Editing an antibody Fv against a VOC domain-containing protein

The target was a VOC domain-containing protein from the Terrabacteria group: MRGLIVNENKVKDVRANVRDLEKAVKWYEEVLGYTVAASWPPEQPNYVHFEHEGGAMFGLMEHENYPSPGRFNFYVDDVDTLWQKFKGKADIVEELFSTPYGSRKFTILDIDGNELGFVQDDL

The starting antibody Fv was: VH: EVQLVESGAEVKKPGSSVKVSCKASGGDFRRAYYSWVRQAPGQGLEWMGRILPLAGLIRYAQKFQGRVTITADESTSTAYMELSSLRSEDTAVYYCARGDLGTYPGAMEYWGQGTTVTVSS VL: QSALTQPASVSGSLGQSVTISCTGTSSFDLSNRYVSWYQQHPGKAPNLMIYDTTRASGVSNRFSGSKSGNTASLTISGLQAEDEADYYCSSQDDSSRLVFGGGTKLTVL

Folding the sequences together gives this model.
């Protein structure tokens, strides 16, 4: 058998667990410039996701187990411009650097300690 | 009502080490930065380093890299700073300071009263 | 020396206003960084007054922070005797290391 496709599943969304949804949304809007696309449930939201330009949706879930373990990595078109914008306004885990495998990236913490990576592939 | 209580004054000989403790009460110990800031007599404030217990994230000022070790014990809500190879120039008041995660980077809202460390022969 | 430059001293008369400056370098540019301000009376721990343009809890509205380009400023209006203290600016570098300015002694005349 040739050409067997091993992974046909697509990631639909990912969620970062946060302490207080309203405060976290405000932080993402003000620091990262994100825009809420949807929230649930309507009367007392415990979940939002943000506007995105493709790939998996990124959202926040109000949850007692915050932060989420691991790191949320985002592809970006211009990581150097984002670095200049964010480096003075967020807690830094890893400053901007070039990887040995051809990308540039940096990593920050959100308001609740979720790791957010921003990655530009080498071109 | 976050409070930071530091350990008592120390008199040390040159070449020895000192370990200062900072016990925190109130707030969430894991989700805050604990910085160590020293002040030599008649001098300004000098940041030495900090730890975020939640992520195990530690940063040292370049001047102290290799001589300072900053740790945290979550079970006792206590941060520690150890300074080795002491010299007379290390005579200072050593403050612990706390800034909560998710505030403006680098803001230290809560301060201990300071620990005097005297290095003399 | 420190990457943040403050005047060694400033003075002002009771009831007047005074401004304390904090200037970065070309490699430590404050235009894109938060700047915090601390007050310290003799023999006491420092006290956070301002982070960026926000007053810390319990701080009088006579204190305000501002920033223009690579220079941050702390302005104290309606000077009172208790404002006589040392003042430090602080910011963080690209690796989340903090830096203090050299400090400014405010004398109230």
């Amino acid at each position: 058998m040739r050409g067997l496709i091993v992974n046909e599943n697509k990631v639909k969304d990912v969620r970062a667990n946060v302490r207080d949804l309203e405060k976290a949304v405000k932080w993402y809007e003000e620091v990262l410039g994100y825009t809420v696309a949807a929230s649930w449930p309507p009367e007392q939201p415990n979940y939002v996701h943000f506007e995105h330009e493709g790939g998996a949706m990124f959202g926040l879930m109000e949850h007692e187990n915050y932060p989420s373990p691991g790191r949320f990595n985002f592809y970006v078109d211009d990581v150097d411009t984002l670095w200049q914008k964010f480096k003075g306004k967020a807690d830094i885990v890893e400053e901007l650097f070039s990887t040995p495998y051809g990308s540039r990236k940096f990593t920050i913490l959100d308001i609740d300690g979720n790791e957010l990576g921003f990655v530009q592939d080498d071109l | 009502e976050v409070q930071l209580v530091e350990s008592g004054a120390e008199v040390k000989k040159p070449g020895s080490s000192v370990k200062v403790s900072c016990k925190a009460s109130g707030g969430d110990f894991r989700r805050a930065y604990y910085s160590w800031v020293r002040q030599a007599p008649g001098q300004g404030l000098e940041w030495m380093g900090r730890i975020l217990p939640l992520a195990g994230l530690i940063r040292y000022a370049q001047k102290f890299q290799g001589r300072v070790t900053i740790t945290a014990d979550e079970s006792t809500s206590t941060a520690y700073m150890e300074l080795s190879s002491l010299r007379s120039e290390d005579t200072a008041v050593y403050y612990c300071a706390r800034g909560d995660l998710g505030t403006y980077p680098g803001a230290m809202e809560y301060w201990g009263q300071g620990t005097t460390v005297t290095v003399s022969s | 020396q420190s990457a943040l430059t403050q005047p060694a001293s400033v003075s002002g008369s009771l009831g007047q206003s005074v401004t304390i400056s904090c200037t970065g370098t070309s490699s430590f540019d404050l235009s894109n960084r938060y700047v915090s301000w601390y007050q310290q009376h003799p023999g006491k721990a420092p006290n956070l007054m301002i982070y960026d343009t926000t007053r810390a809890s319990g701080v009088s509205n006579r204190f305000s922070g501002s920033k223009s380009g690579n220079t941050a400023s702390l302005t104290i209006s309606g000077l009172q005797a208790e404002d006589e203290a040392d003042y430090y600016c602080s910011s963080q570098d690209d690796s989340s290391r903090l830096v203090f300015g050299g400090g400014t002694k405010l004398t109230v005349l």

The site took in the target's Arg19, a loop around Tyr66, the helix and loop from Trp83 to Glu95, and the stretch from Leu109 to Glu115. Numbering is sequential along each chain, with no antibody scheme, and residues without a heavy-chain or light-chain label are the target's. All structures and binding outcomes here were computed, and none was measured. Each mutant was made from and compared with the best design so far, called the reference.

Heavy-chain L101S replaced a CDR-H3 leucine that lay against the target's Asp112. The predicted effect was negative. Serine only grazed Ile111 and Asp112, probably being too short to replace the leucine's packing, although heavy-chain Pro105 gained a contact with Asp91.

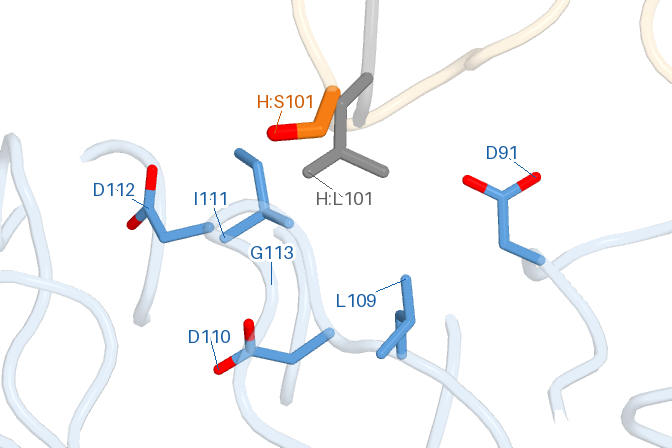
Heavy-chain L101S, with the old side chain gray, the new one orange, and target residues including Ile111 and Asp112 blue. Each close-up shows one of several predicted models, with close polar atoms joined by dashes; some don't hold up in repeat predictions, and the text doesn't count them.

Light-chain Q92K changed a CDR-L3 glutamine that hydrogen-bonded to the backbone of Ala90. Its predicted effect was positive, and this mutant became the reference. Lysine kept that bond and also reached the backbone of Lys87, plausibly because the exposed carbonyls at the end of a helix suit a positive charge. Elsewhere, heavy-chain Arg31 bonded to the Glu64 backbone, the heavy-chain Leu101 backbone bonded to Arg19, and heavy-chain Pro105 traded Ala90 for Ile111.

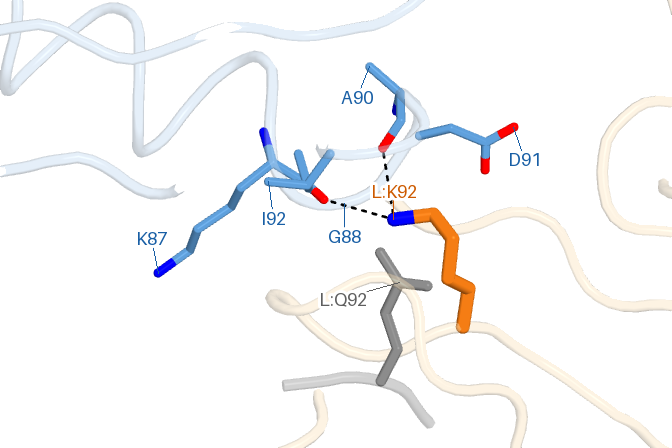
Light-chain Q92K beside the target's Lys87, Ala90 and Asp91.

Heavy-chain G102Y put a ring on a CDR-H3 glycine that had a backbone-to-backbone hydrogen bond with Ile111. The predicted effect was strongly negative. Tyrosine contacted Arg19, Asp20, Lys23 and Ile111 and bonded to Asp20, but neighbouring heavy-chain Leu101 lost its hold on Arg19 and Asp112. Making room for the ring seemed to disturb the loop's fit.

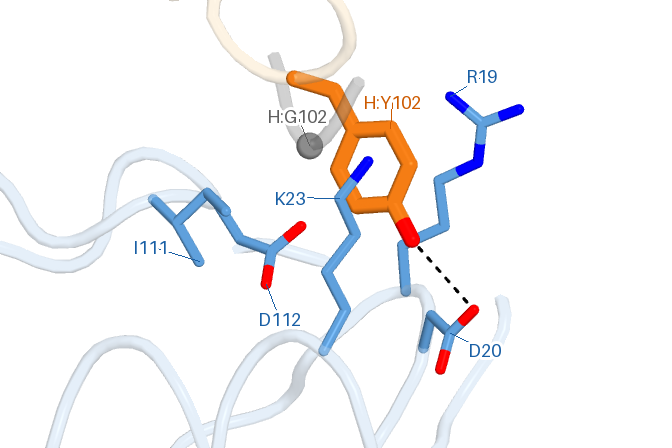
Heavy-chain G102Y with the target's Arg19, Asp20, Lys23 and Ile111.

Light-chain Y34Q removed a CDR-L1 tyrosine that rested on Lys89. This had a large negative predicted effect. Glutamine made only glancing contact with Gly88 and Lys89, suggesting that a flexible amide could not replace a broad ring against the lysine.

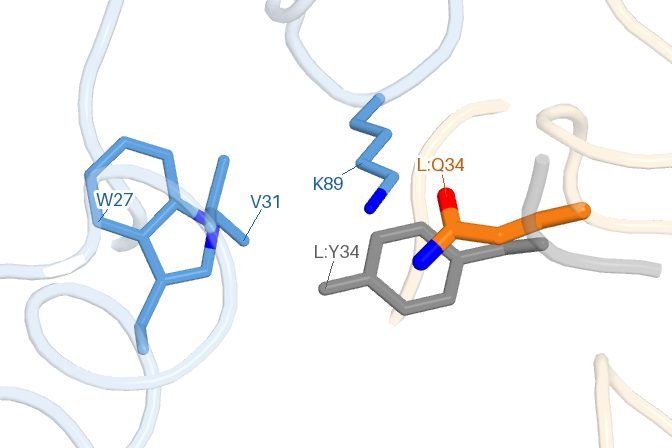
Light-chain Y34Q near the target's Trp27, Val31 and Lys89.

Heavy-chain L101S was then made in the current reference, where the leucine both touched Asp112 and bonded through its backbone to Arg19. The predicted effect was negative. Serine merely brushed Ile111, and the backbone bond from heavy-chain Gly102 to Ile111 disappeared, so the leucine may have helped seat its neighbour too.

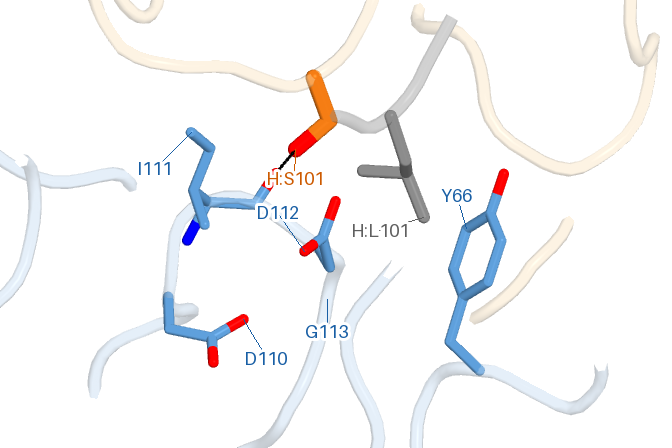
Heavy-chain L101S beside the target's Ile111, Asp112 and Gly113.

Light-chain R33Q neutralized a CDR-L1 arginine that only skimmed Gly88 and Lys89. In the prediction, the effect was strongly negative. Glutamine still skimmed Gly88, so the local contacts did not explain the size of the drop. Heavy-chain hydrogen bonds to Glu64, Arg19 and Ile111 were lost, perhaps through a shift of the whole pose.

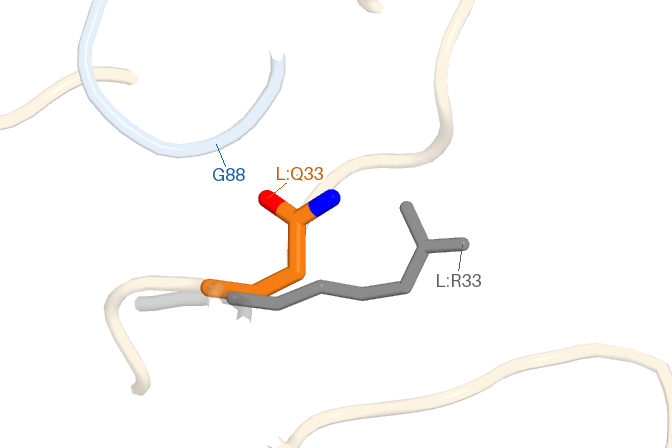
Light-chain R33Q near the target's Gly88, with the old binder laid onto the new pose.

Light-chain Y34E put an acid in place of the tyrosine lying on Lys89. The predicted effect was negative and large. Glutamate formed no salt bridge with the lysine and scarcely reached Gly88. An opposite charge nearby was apparently no substitute for packing.

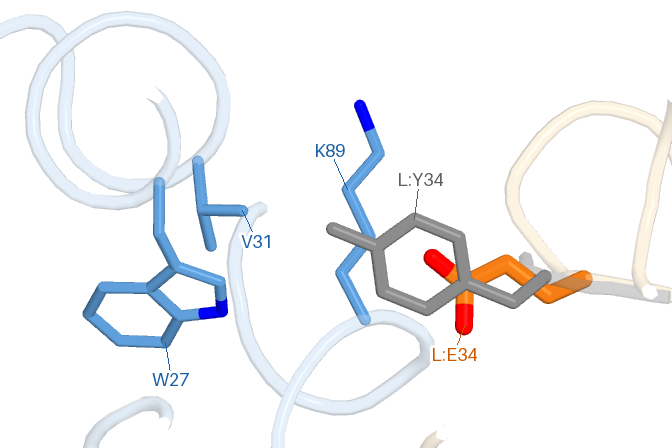
Light-chain Y34E with the target's Trp27, Val31 and Lys89.

Heavy-chain G102H replaced the glycine whose backbone paired with Ile111. A negative predicted effect followed, milder than with tyrosine. Histidine leaned on Arg19 and bonded through its backbone to Lys23, but the Ile111 pairing was gone, again suggesting that a side chain here displaced the loop.

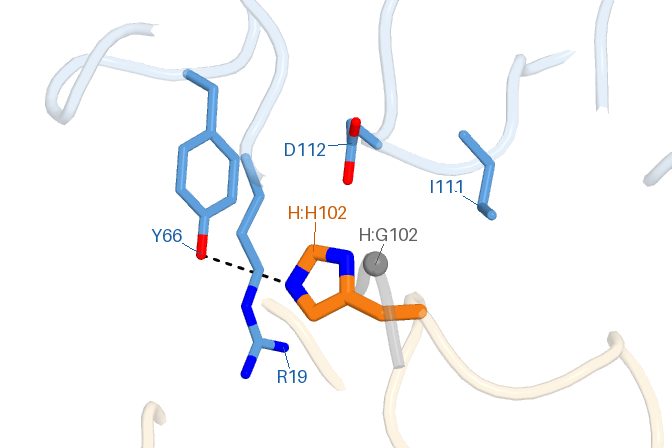
Heavy-chain G102H beside the target's Arg19, Ile111 and Asp112.

Light-chain D93Y changed a CDR-L3 aspartate in marginal contact with Lys87. The predicted effect came out negative. Tyrosine found no lasting partner, while adjacent light-chain Asp94 lost its salt bridge to Lys87 and light-chain Asn32 its bond to Lys85. The aspartate may have supported the interface indirectly.

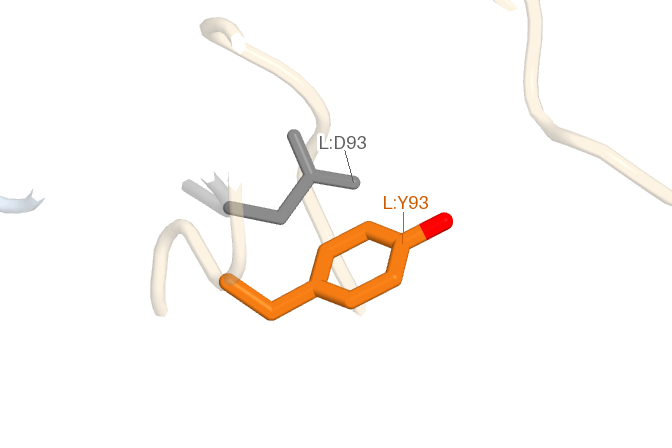
Light-chain D93Y, with no target residue close enough to be drawn.

Light-chain Y34M exchanged the ring on Lys89 for a flexible hydrophobic side chain. Its predicted effect was strongly negative. Methionine hardly touched Gly88 and Lys89, so hydrophobicity alone did not appear to reproduce the tyrosine's fit.

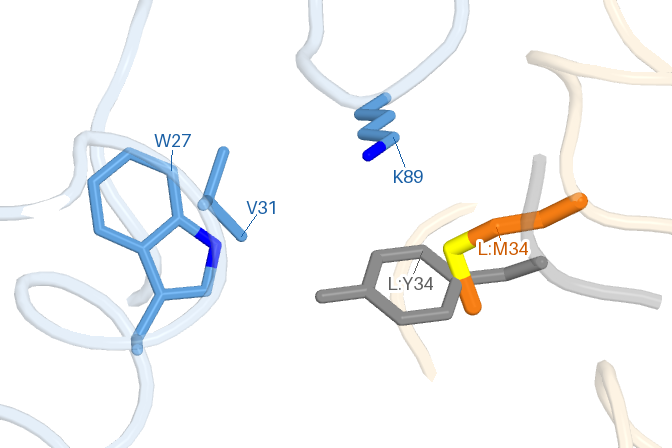
Light-chain Y34M near the target's Trp27, Val31 and Lys89.

Light-chain D93W placed tryptophan where the aspartate had grazed Lys87. The predicted effect was negative. Tryptophan made no stable target contact, and nothing was lost elsewhere, leaving the result unexplained by contacts. Both aromatic replacements may have suffered from added bulk or from removing a negative charge near Lys87.

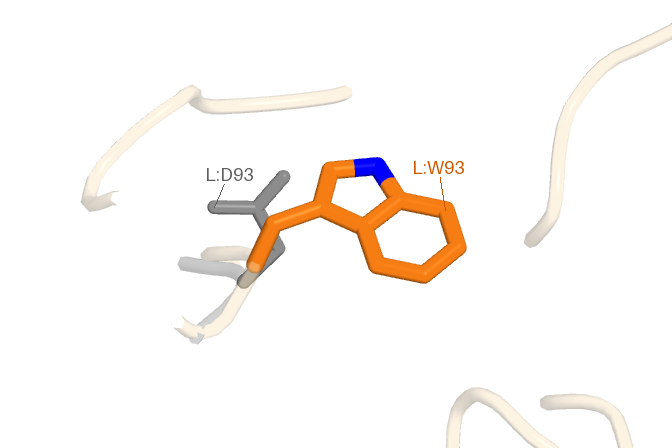
Light-chain D93W, with no target residue near enough to show.

Light-chain N32Y replaced a CDR-L1 asparagine that hydrogen-bonded to the Lys85 backbone. Here the predicted effect was negative. Tyrosine settled against Lys87 and Gly88, but that packing probably failed to repay the lost bond, along with the heavy-chain bonds lost at Glu64 and Arg19.

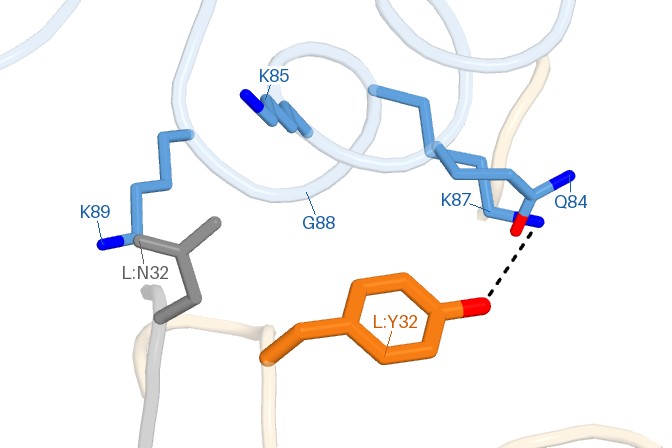
Light-chain N32Y beside the target's Lys85, Lys87 and Gly88.

Light-chain Y34V swapped the tyrosine against Lys89 for a small branched residue. The predicted effect was negative, though less so than for the other replacements there. Valine also made only faint contact with Gly88 and Lys89, consistent with a need for the ring. The contacts did not show why it cost less.

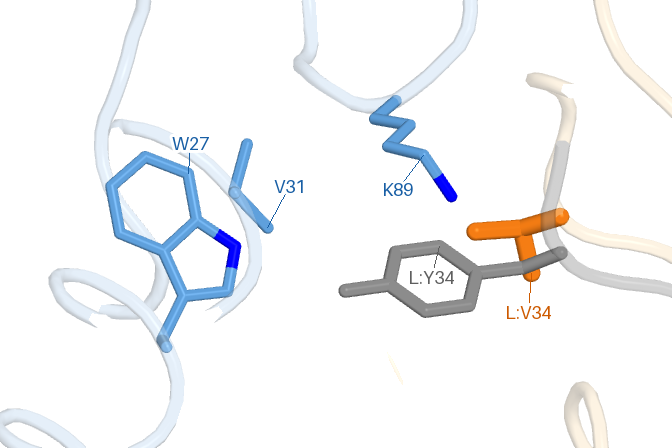
Light-chain Y34V with the target's Trp27, Val31 and Lys89.

Heavy-chain A55K lengthened a CDR-H2 alanine that had no consistent contact with the target. The predicted effect was positive, and this mutant, still carrying light-chain Q92K, became the reference. Lysine lay against Glu115, on a target strand, and formed a salt bridge with it. The gain likely came from reaching a new partner without giving up existing contacts.

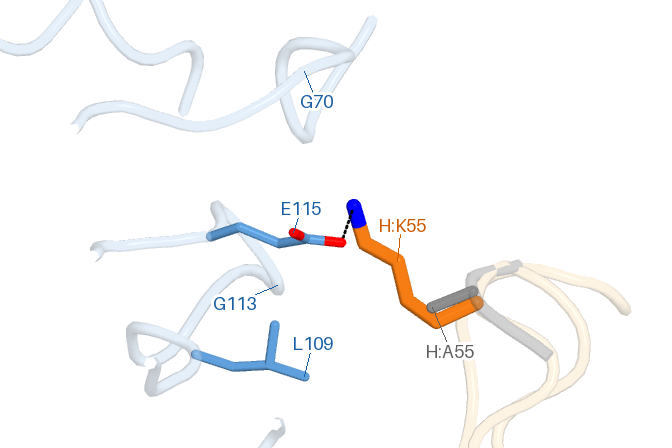
Heavy-chain A55K beside the target's Leu109, Gly113 and Glu115.

Heavy-chain T103Y enlarged a CDR-H3 threonine resting on Arg19. The predicted effect was about neutral, so the edit was not kept. Tyrosine rested on the same arginine, whose hydrogen bond passed from the backbone of heavy-chain Leu101 to that of heavy-chain Gly102, apparently an even exchange.

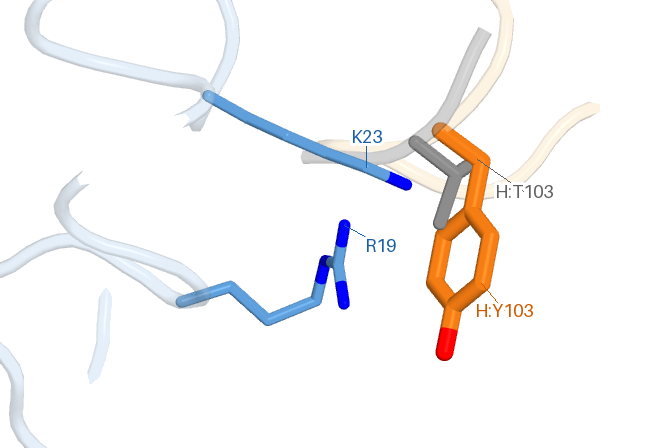
Heavy-chain T103Y with the target's Arg19 and Lys23.

Heavy-chain G102K introduced a long basic side chain at the glycine bonded to Ile111. The result was a strongly negative predicted effect. The Ile111 bond was lost and lysine pressed against Arg19, so charge repulsion probably compounded the difficulty of fitting a side chain there.

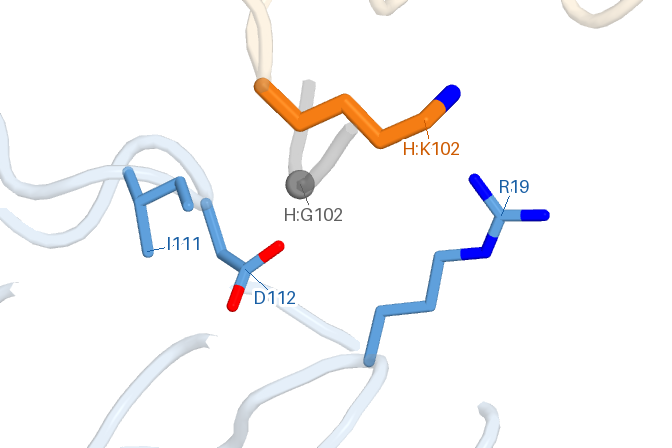
Heavy-chain G102K near the target's Arg19, Ile111 and Asp112.

Heavy-chain R31K changed a CDR-H1 arginine that lay on Tyr66 and bonded to the backbones of Glu64 and Tyr66. The predicted effect was essentially nil, and the reference stood. Lysine made the same contacts, suggesting that either long basic side chain could serve.

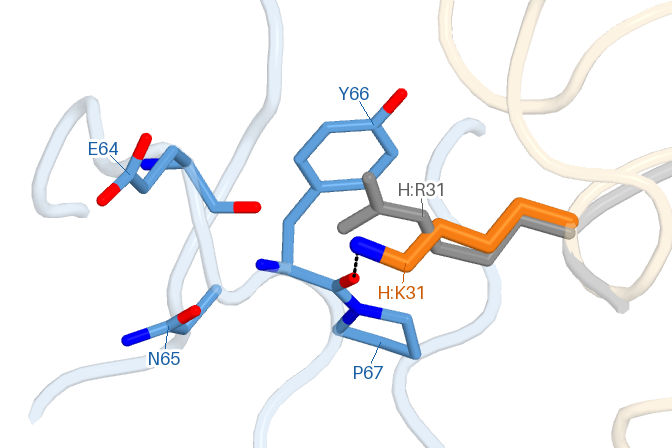
Heavy-chain R31K beside the target's Glu64, Asn65, Tyr66 and Pro67.

The best design overall was light-chain Q92K/heavy-chain A55K, whose predicted effect relative to the start was strongly positive: VH: EVQLVESGAEVKKPGSSVKVSCKASGGDFRRAYYSWVRQAPGQGLEWMGRILPLKGLIRYAQKFQGRVTITADESTSTAYMELSSLRSEDTAVYYCARGDLGTYPGAMEYWGQGTTVTVSS VL: QSALTQPASVSGSLGQSVTISCTGTSSFDLSNRYVSWYQQHPGKAPNLMIYDTTRASGVSNRFSGSKSGNTASLTISGLQAEDEADYYCSSKDDSSRLVFGGGTKLTVL

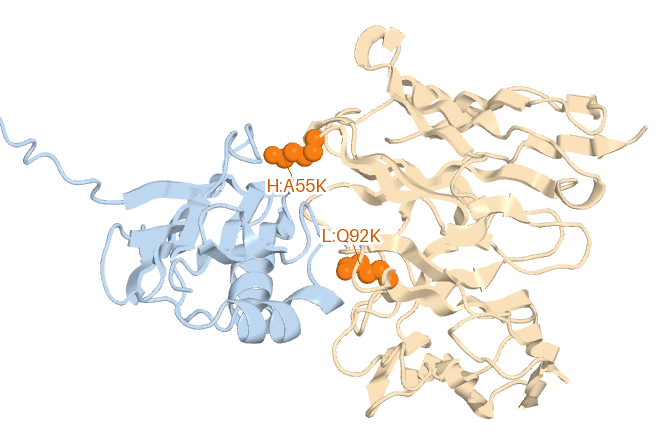
The final complex, with the target pale blue, the binder pale orange, and the side chains of light-chain Q92K/heavy-chain A55K as orange spheres.

Against this target, the predictions favored lysine at light-chain position 92, bonding to the Lys87 and Ala90 backbones, and at heavy-chain position 55, pairing with Glu115. Along the helix ending at Lys89, they preferred the hydrogen-bonding amide of light-chain Asn32 and the ring of light-chain Tyr34. They also favored keeping light-chain Arg33 and light-chain Asp93, despite little direct contact. Near Arg19, Ile111 and Asp112, they favored leucine for packing at heavy-chain position 101 and glycine for a close backbone approach at heavy-chain position 102. Heavy-chain position 31 accepted arginine or lysine, and heavy-chain position 103 threonine or tyrosine. The predictions argued against adding a side chain to that glycine, stripping the ring from Lys89, and putting aromatics in place of the small polar residues at light-chain positions 32 and 93.